Designing a nanobody against Corynebacterium chorismate lyase

The surface our nanobody covers on Corynebacterium chorismate lyase combines beta strands, helices and neighboring loops, with hydrophobic side chains lying among acidic ones. Every structure and change in binding here is a computer prediction, not an experimental observation.

The target sequence is: MTTALHPATHPELSLSGLLPRLVRQRWTTNTGLSDDGFCDSVATLPLSQNWSMTLRCTTSDGGINVSQRGLDELGVSIQHAWDFAAINLAEASRSEYGTQFWMRPASAVLGPGCPDGVQVATSRYPISSWLAHPRAFLLLDDHLHTILAAERLVYLVPDPATVIALAGVGHQEATAWAQRAQETRPRHRVQLSSVPLLLVQGFPQDYCLNT

The starting nanobody is: QVQLQESGGGLVQAGGSLRLSCAASGNISSIAAMGWYRQAPGKERELVASISSGGRTKYADSVKGRFTISRDNAKNTVYLQMNSLKPEDTAVYYCAAIPWRLVGIDGNRRKSWAYWGQGTQVTVSS

The two are predicted to dock like this:
């Protein structure tokens, strides 16, 4: 009956180390209760019908998942921690020129014949974290609209480290390219989405015909 | 670094046409999009037209149907064909380029890290 989660907090757990992580909604709160009945589950905030946010905290050894117990020890609600995480996300990428990430044409990932689009990446954390808070997602979306000269964008997120924005595509075409993106995913990376996403009021949602 | 050289401005009567050119030199592969902005006296600089690396175009509402942005990739040059000019189109026109890797996104301010030309005056007389 020994669990690694019984020591509830890593000594480096802090508000300044929090980052948001995008996860599929079927990733639900684990209720792995200890013998004393406290909650060791990963702190989770729903973003939309299909998507949730969980928190990670950076440490000298890489990072840890943040539990409900961890939030209690930090003395913050999940909502407050989520907002801190968004601030930290922007600061983690900050340079003298503002937030820095790199892009390339979507065709570099999806191959020739793909719609006009870009792939976005960072070197420090999974780029999909930018979709896990409305302030971050709206900022990224606005920039990508400018680069693509687009009225509307569709997002493909085959894994946490790959975000592709496509311009000028409808549902059927976007669905086909989402499947193509999964085919190009490196085998060692965890799958996130095999369907296209839209930004709706700052939140990621599956692109569905019956919305 | 990217350097942008505008040309083609001048004085024209209302209803007339001008074609602006913007030649890019330097690290051309770093450019994701190019466009034209304008600034009239006492006003803020505003987007007129942009063109993505994939050829998509976007126009300010005030110029739709009258202005056309295009690109000659062989010459690394972007053009703005301005037809049916009006006195309210009078402004300094600036070419801009938006790089792939530089993103001026931060929490309190949205700023494109575009390269800018020196500007070319367009004056439309009535």

Residues are numbered sequentially along each chain, without an antibody numbering scheme. The binder meets the target mainly through its CDR2 loop, including positions 52 to 58, and its CDR3 loop, including 98 to 113. Each variant is built on and compared with the best design so far, the current lead.

1. We begin in CDR3 with V to W at position 103 and I to N at position 105. The valine only grazes the target, while the isoleucine rests against target F101, L139 and H143. The pair is predicted to diminish binding, so we keep the starting design. The variant cannot be placed reliably, but a polar asparagine plausibly suits that largely hydrophobic patch poorly.

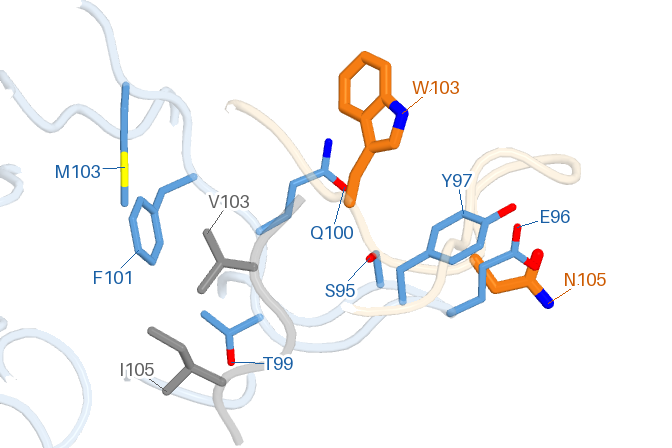
V to W at position 103 and I to N at position 105, overlaid on the earlier pose, with old side chains gray, new ones orange and target residues, including T99 and F101, blue. The close-ups each come from a single predicted structure, whose polar contacts are dashed; a bond that most other predictions lack is treated as absent in the text.

2. Next come S to R at position 52 and W to L at position 113. The serine hydrogen-bonds to target D116 and touches L148; the tryptophan has no consistent partner. This is predicted to destabilize the complex greatly, and we drop it. The geometry is uncertain, though arginine may be too large for the serine's place.

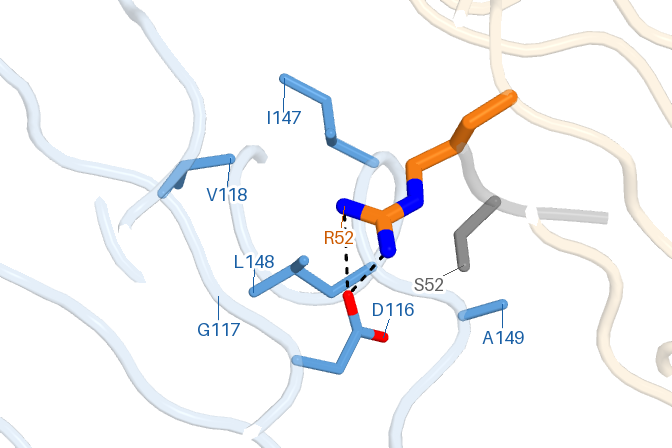
S to R at position 52, near target D116 and L148.

3. In CDR2 we try G to R at position 54 and R to L at position 56. The glycine skims target D116, and the arginine lies against D116 and A167. The mutations are predicted to diminish binding sharply, and the lead stays. Without a dependable structure, we cannot say why.

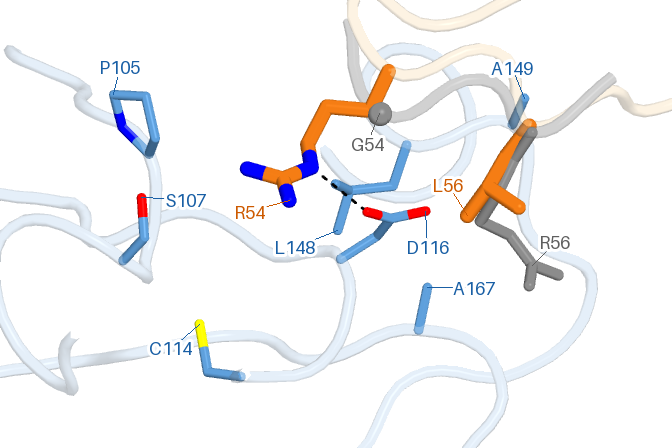
G to R at position 54 and R to L at position 56, near target D116 and A167.

4. Now take R to L at position 101 and I to P at position 105. The arginine brushes target Q100, F101 and W102, and the isoleucine occupies its hydrophobic patch. The variant is predicted to destabilize the complex and is set aside. Its placement is unclear, but proline could distort the loop.

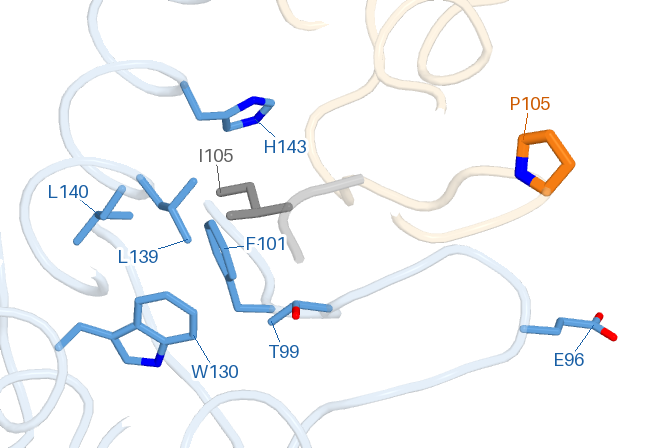
I to P at position 105, overlaid on the earlier pose near target F101 and L139.

5. A single mutation, R to G at position 101, removes that same loosely engaged side chain. It is predicted to boost binding greatly, and this becomes the current lead. Binder G101 now forms a backbone hydrogen bond with target M103, as binder V103 does with target F101. The valine also contacts target M103, and binder L102 meets target Q100. Glycine probably lets the loop lie close enough to pair with the target's strand.

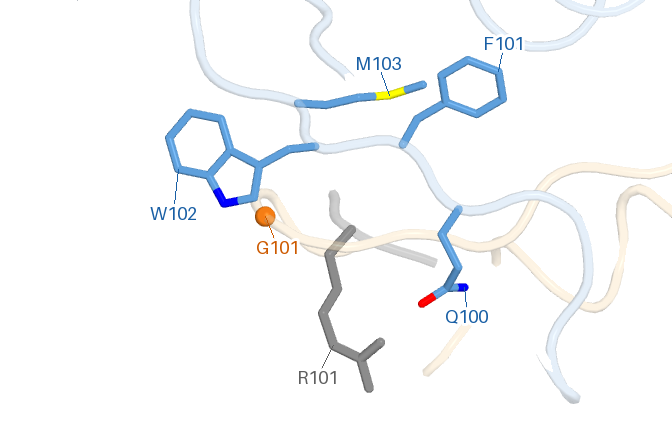
R to G at position 101, beside target Q100 through M103.

6. We follow with G to M at position 101 and I to W at position 105. The glycine bonds to target M103; the isoleucine, besides filling its patch, has a backbone bond to target T99. The combination is predicted to destabilize the complex severely and is discarded. Tryptophan keeps the T99 bond and reaches target W130, but the backbone bonds to target M103 and F101 vanish, which is the likely cost.

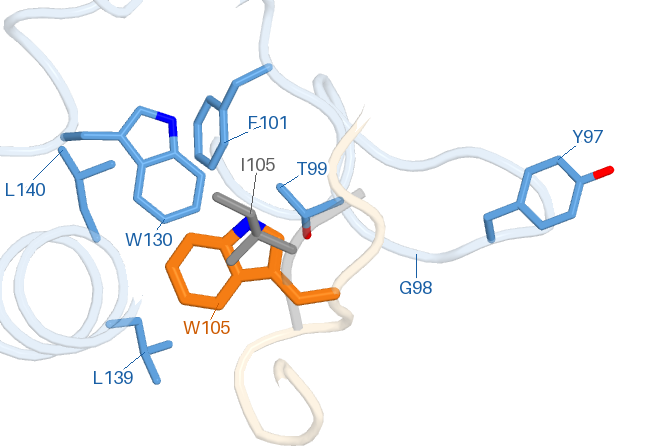
I to W at position 105, near target T99, W130 and L139.

7. Consider G to L at position 54 with G to K at position 101. The first glycine has slight contact with target D116, and the second pairs with target M103. These are predicted to diminish binding steeply, so both glycines stay. No trustworthy arrangement emerges, though lysine may obstruct the strand pairing.

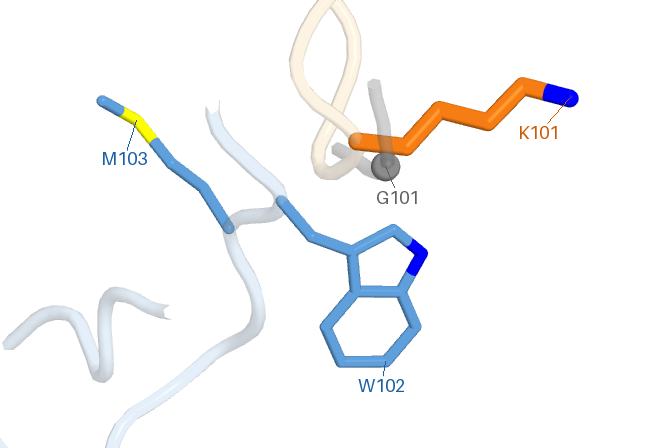
G to K at position 101, overlaid on the earlier pose near target W102 and M103.

8. Here we have L to F at position 102 and D to T at position 106. The leucine leans on target Q100, while the aspartate grazes target G98, L139 and H143. The pair is predicted to stabilize the complex, and both enter the current lead. Phenylalanine settles against target W102; threonine makes only light contact. The gain could reflect aromatic packing or the removal of a charge beside hydrophobic L139.

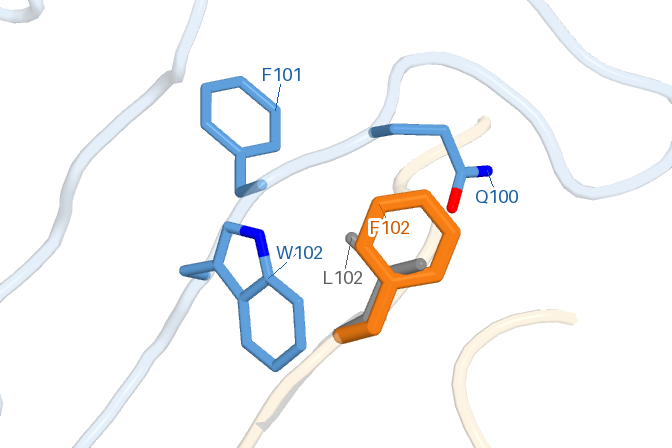
L to F at position 102, near target Q100 and W102.

9. We turn to I to F at position 98 and S to T at position 112. The isoleucine contacts target I147, and the serine hydrogen-bonds to target H143. This is predicted to diminish binding, and neither is kept. Phenylalanine adds contact with target T146, but binder W113 loses its own contact there, and the H143 bond disappears. Those losses may outweigh the gains.

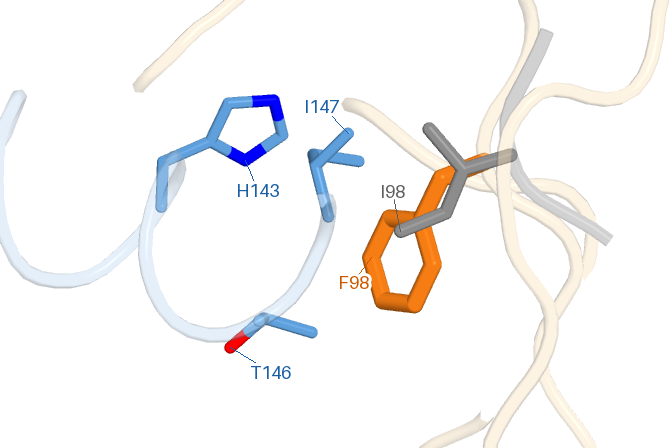
I to F at position 98, near target T146 and I147.

10. This variant carries G to E at position 54, on the fringe of target D116, and G to Y at position 101, the backbone partner of target M103. It is predicted to destabilize the complex greatly, leaving the lead unchanged. The binder shifts, the strand pairing breaks, and glutamate sits against the similarly charged D116. Both repulsion and lost pairing probably contribute.

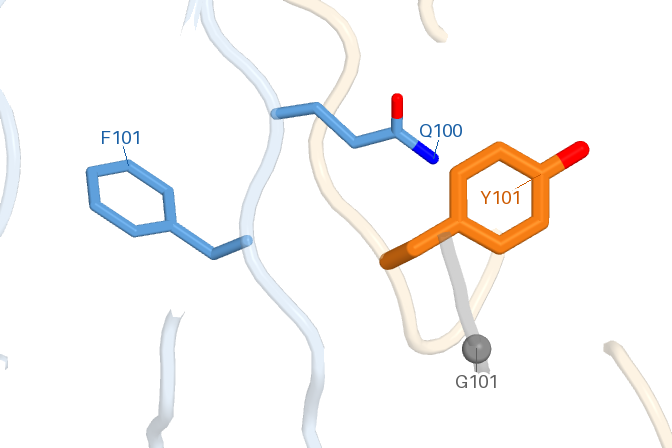
G to Y at position 101, near target Q100 and F101, with the old binder overlaid on the new pose.

11. Next are S to T at position 52 and I to S at position 105. The serine bonds to target D116; the isoleucine bonds to target T99 and covers F101, L139 and H143. Together they are predicted to diminish binding strongly, and we pass over them. Threonine still touches target L148 but loses the D116 bond, while the new serine scarcely reaches the target, apparently too small for the patch.

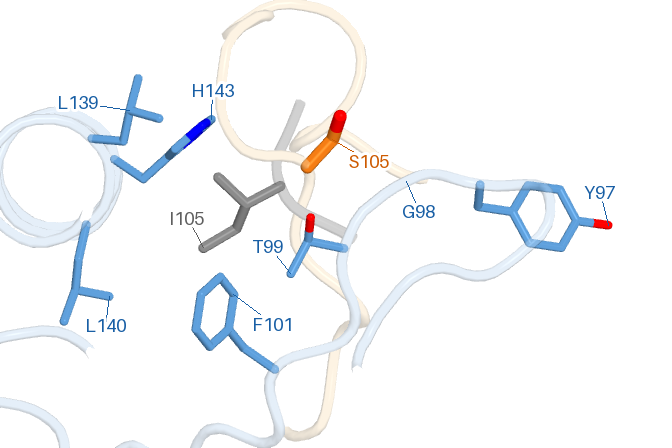
I to S at position 105, near target F101, L139 and H143.

12. We pair G to M at position 101 with T to F at position 106. The glycine bonds to target M103, and the threonine skims target Y97, G98 and L139. The result is predicted to destabilize the complex, so the lead holds. Phenylalanine nestles against target A90, W130 and L139, and binder W100 takes over the M103 bond, but the backbone bond to target F101 goes. The new contacts may only partly offset the disturbed pairing.

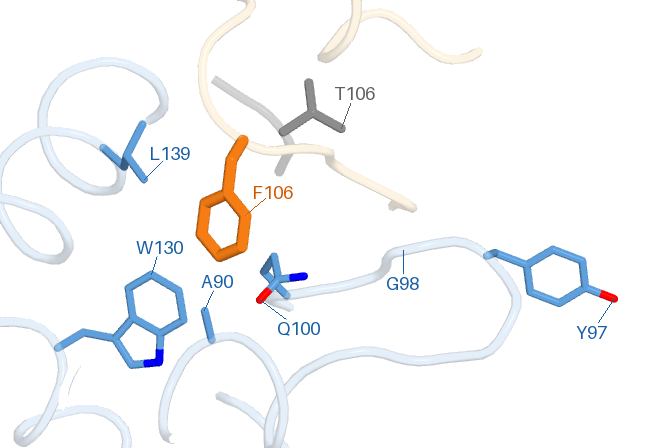
T to F at position 106, near target A90, W130 and L139.

13. With F to L at position 102, we remove the ring resting on target W102. Predicted binding is essentially unchanged, and the lead retains phenylalanine. Leucine touches both Q100 and W102 on the target, so either side chain seems adequate. That points to position 106 as the likelier source of the gain in variant 8.

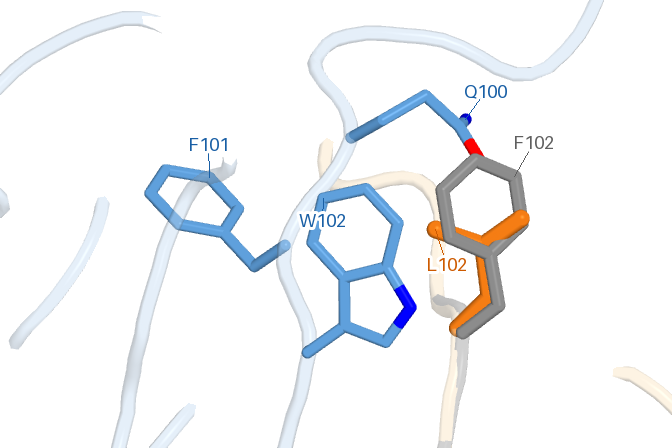
F to L at position 102, near target Q100 and W102.

14. S to L at position 52 replaces the serine that bonds to target D116 and touches L148. Alone, it is predicted to diminish binding drastically, and serine stays. The binder's position is unresolved, but since variants with arginine or threonine here also fare badly, space is probably tight.

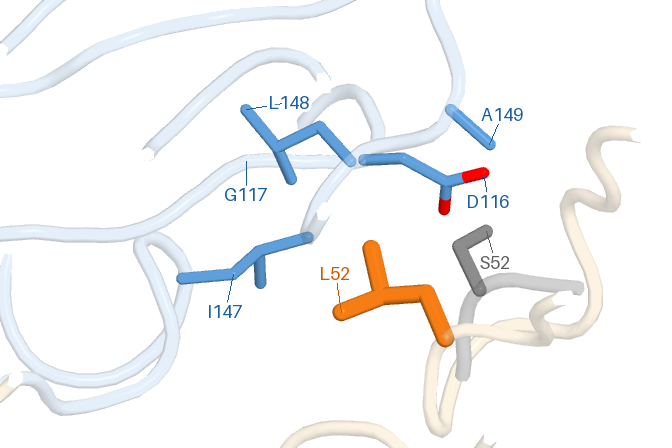
S to L at position 52, near target D116 and L148.

15. Now we try V to F at position 103 and S to R at position 112. The valine pairs with target F101 and contacts M103; the serine bonds to target H143. The mutations are predicted to boost binding and join the current lead. Phenylalanine preserves the pairing and extends to target W102, V120 and H143. Arginine forms a salt bridge with target D142 and hydrogen-bonds to its backbone, H143 and T146. Fuller packing and this polar network may both help, but we cannot separate them.

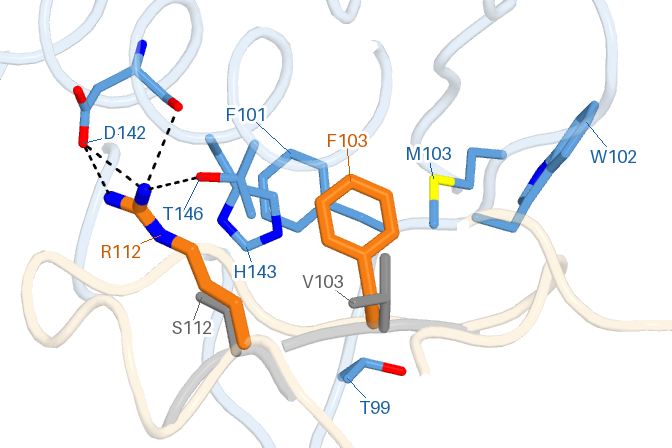
V to F at position 103 and S to R at position 112, near target F101, D142, H143 and T146.

16. We take K to L at position 58, which contacts target A149, and G to D at position 101, which bonds to target M103. The variant is predicted to destabilize the complex severely and is not kept. Leucine maintains the A149 contact, but aspartate loses the backbone bond, and binder R112 loses its hydrogen bonds to the target helix. Replacing glycine again looks the likelier cause.

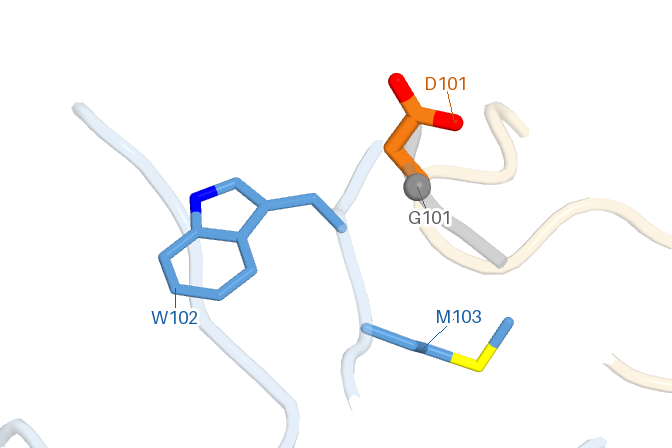
G to D at position 101, near target W102 and M103.

The best design is variant 15, carrying G101, F102, F103, T106 and R112. Its interface is modelled with confidence, and it is predicted to bind far better than the start.

Its sequence is: QVQLQESGGGLVQAGGSLRLSCAASGNISSIAAMGWYRQAPGKERELVASISSGGRTKYADSVKGRFTISRDNAKNTVYLQMNSLKPEDTAVYYCAAIPWGFFGITGNRRKRWAYWGQGTQVTVSS

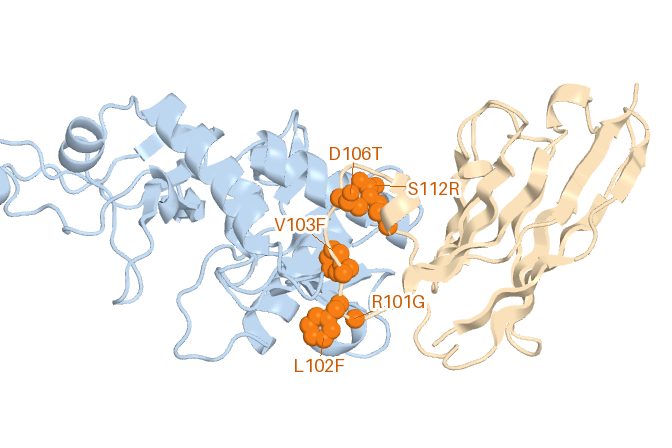
The whole final complex, with the target pale blue, the binder pale orange and side chains that differ from the start as orange spheres.

So what does this target want? Above all, the predictions favor a CDR3 backbone paired with target F101 and M103, with glycine at binder position 101. Around it they favor hydrophobic binder residues: W100 against the strands, phenylalanine or leucine at 102, and isoleucine at 98 and 105 against the helical surface. Phenylalanine at 103 is favored together with arginine at 112, which faces target D142, and threonine appears preferable to aspartate at 106. In CDR2, they favor a small serine at 52, with G54 and R56 retained near target D116. They argue against a side chain at 101, bulk at 52 and, more tentatively because those mutations never come alone, replacing binder I105 or putting an acid beside target D116.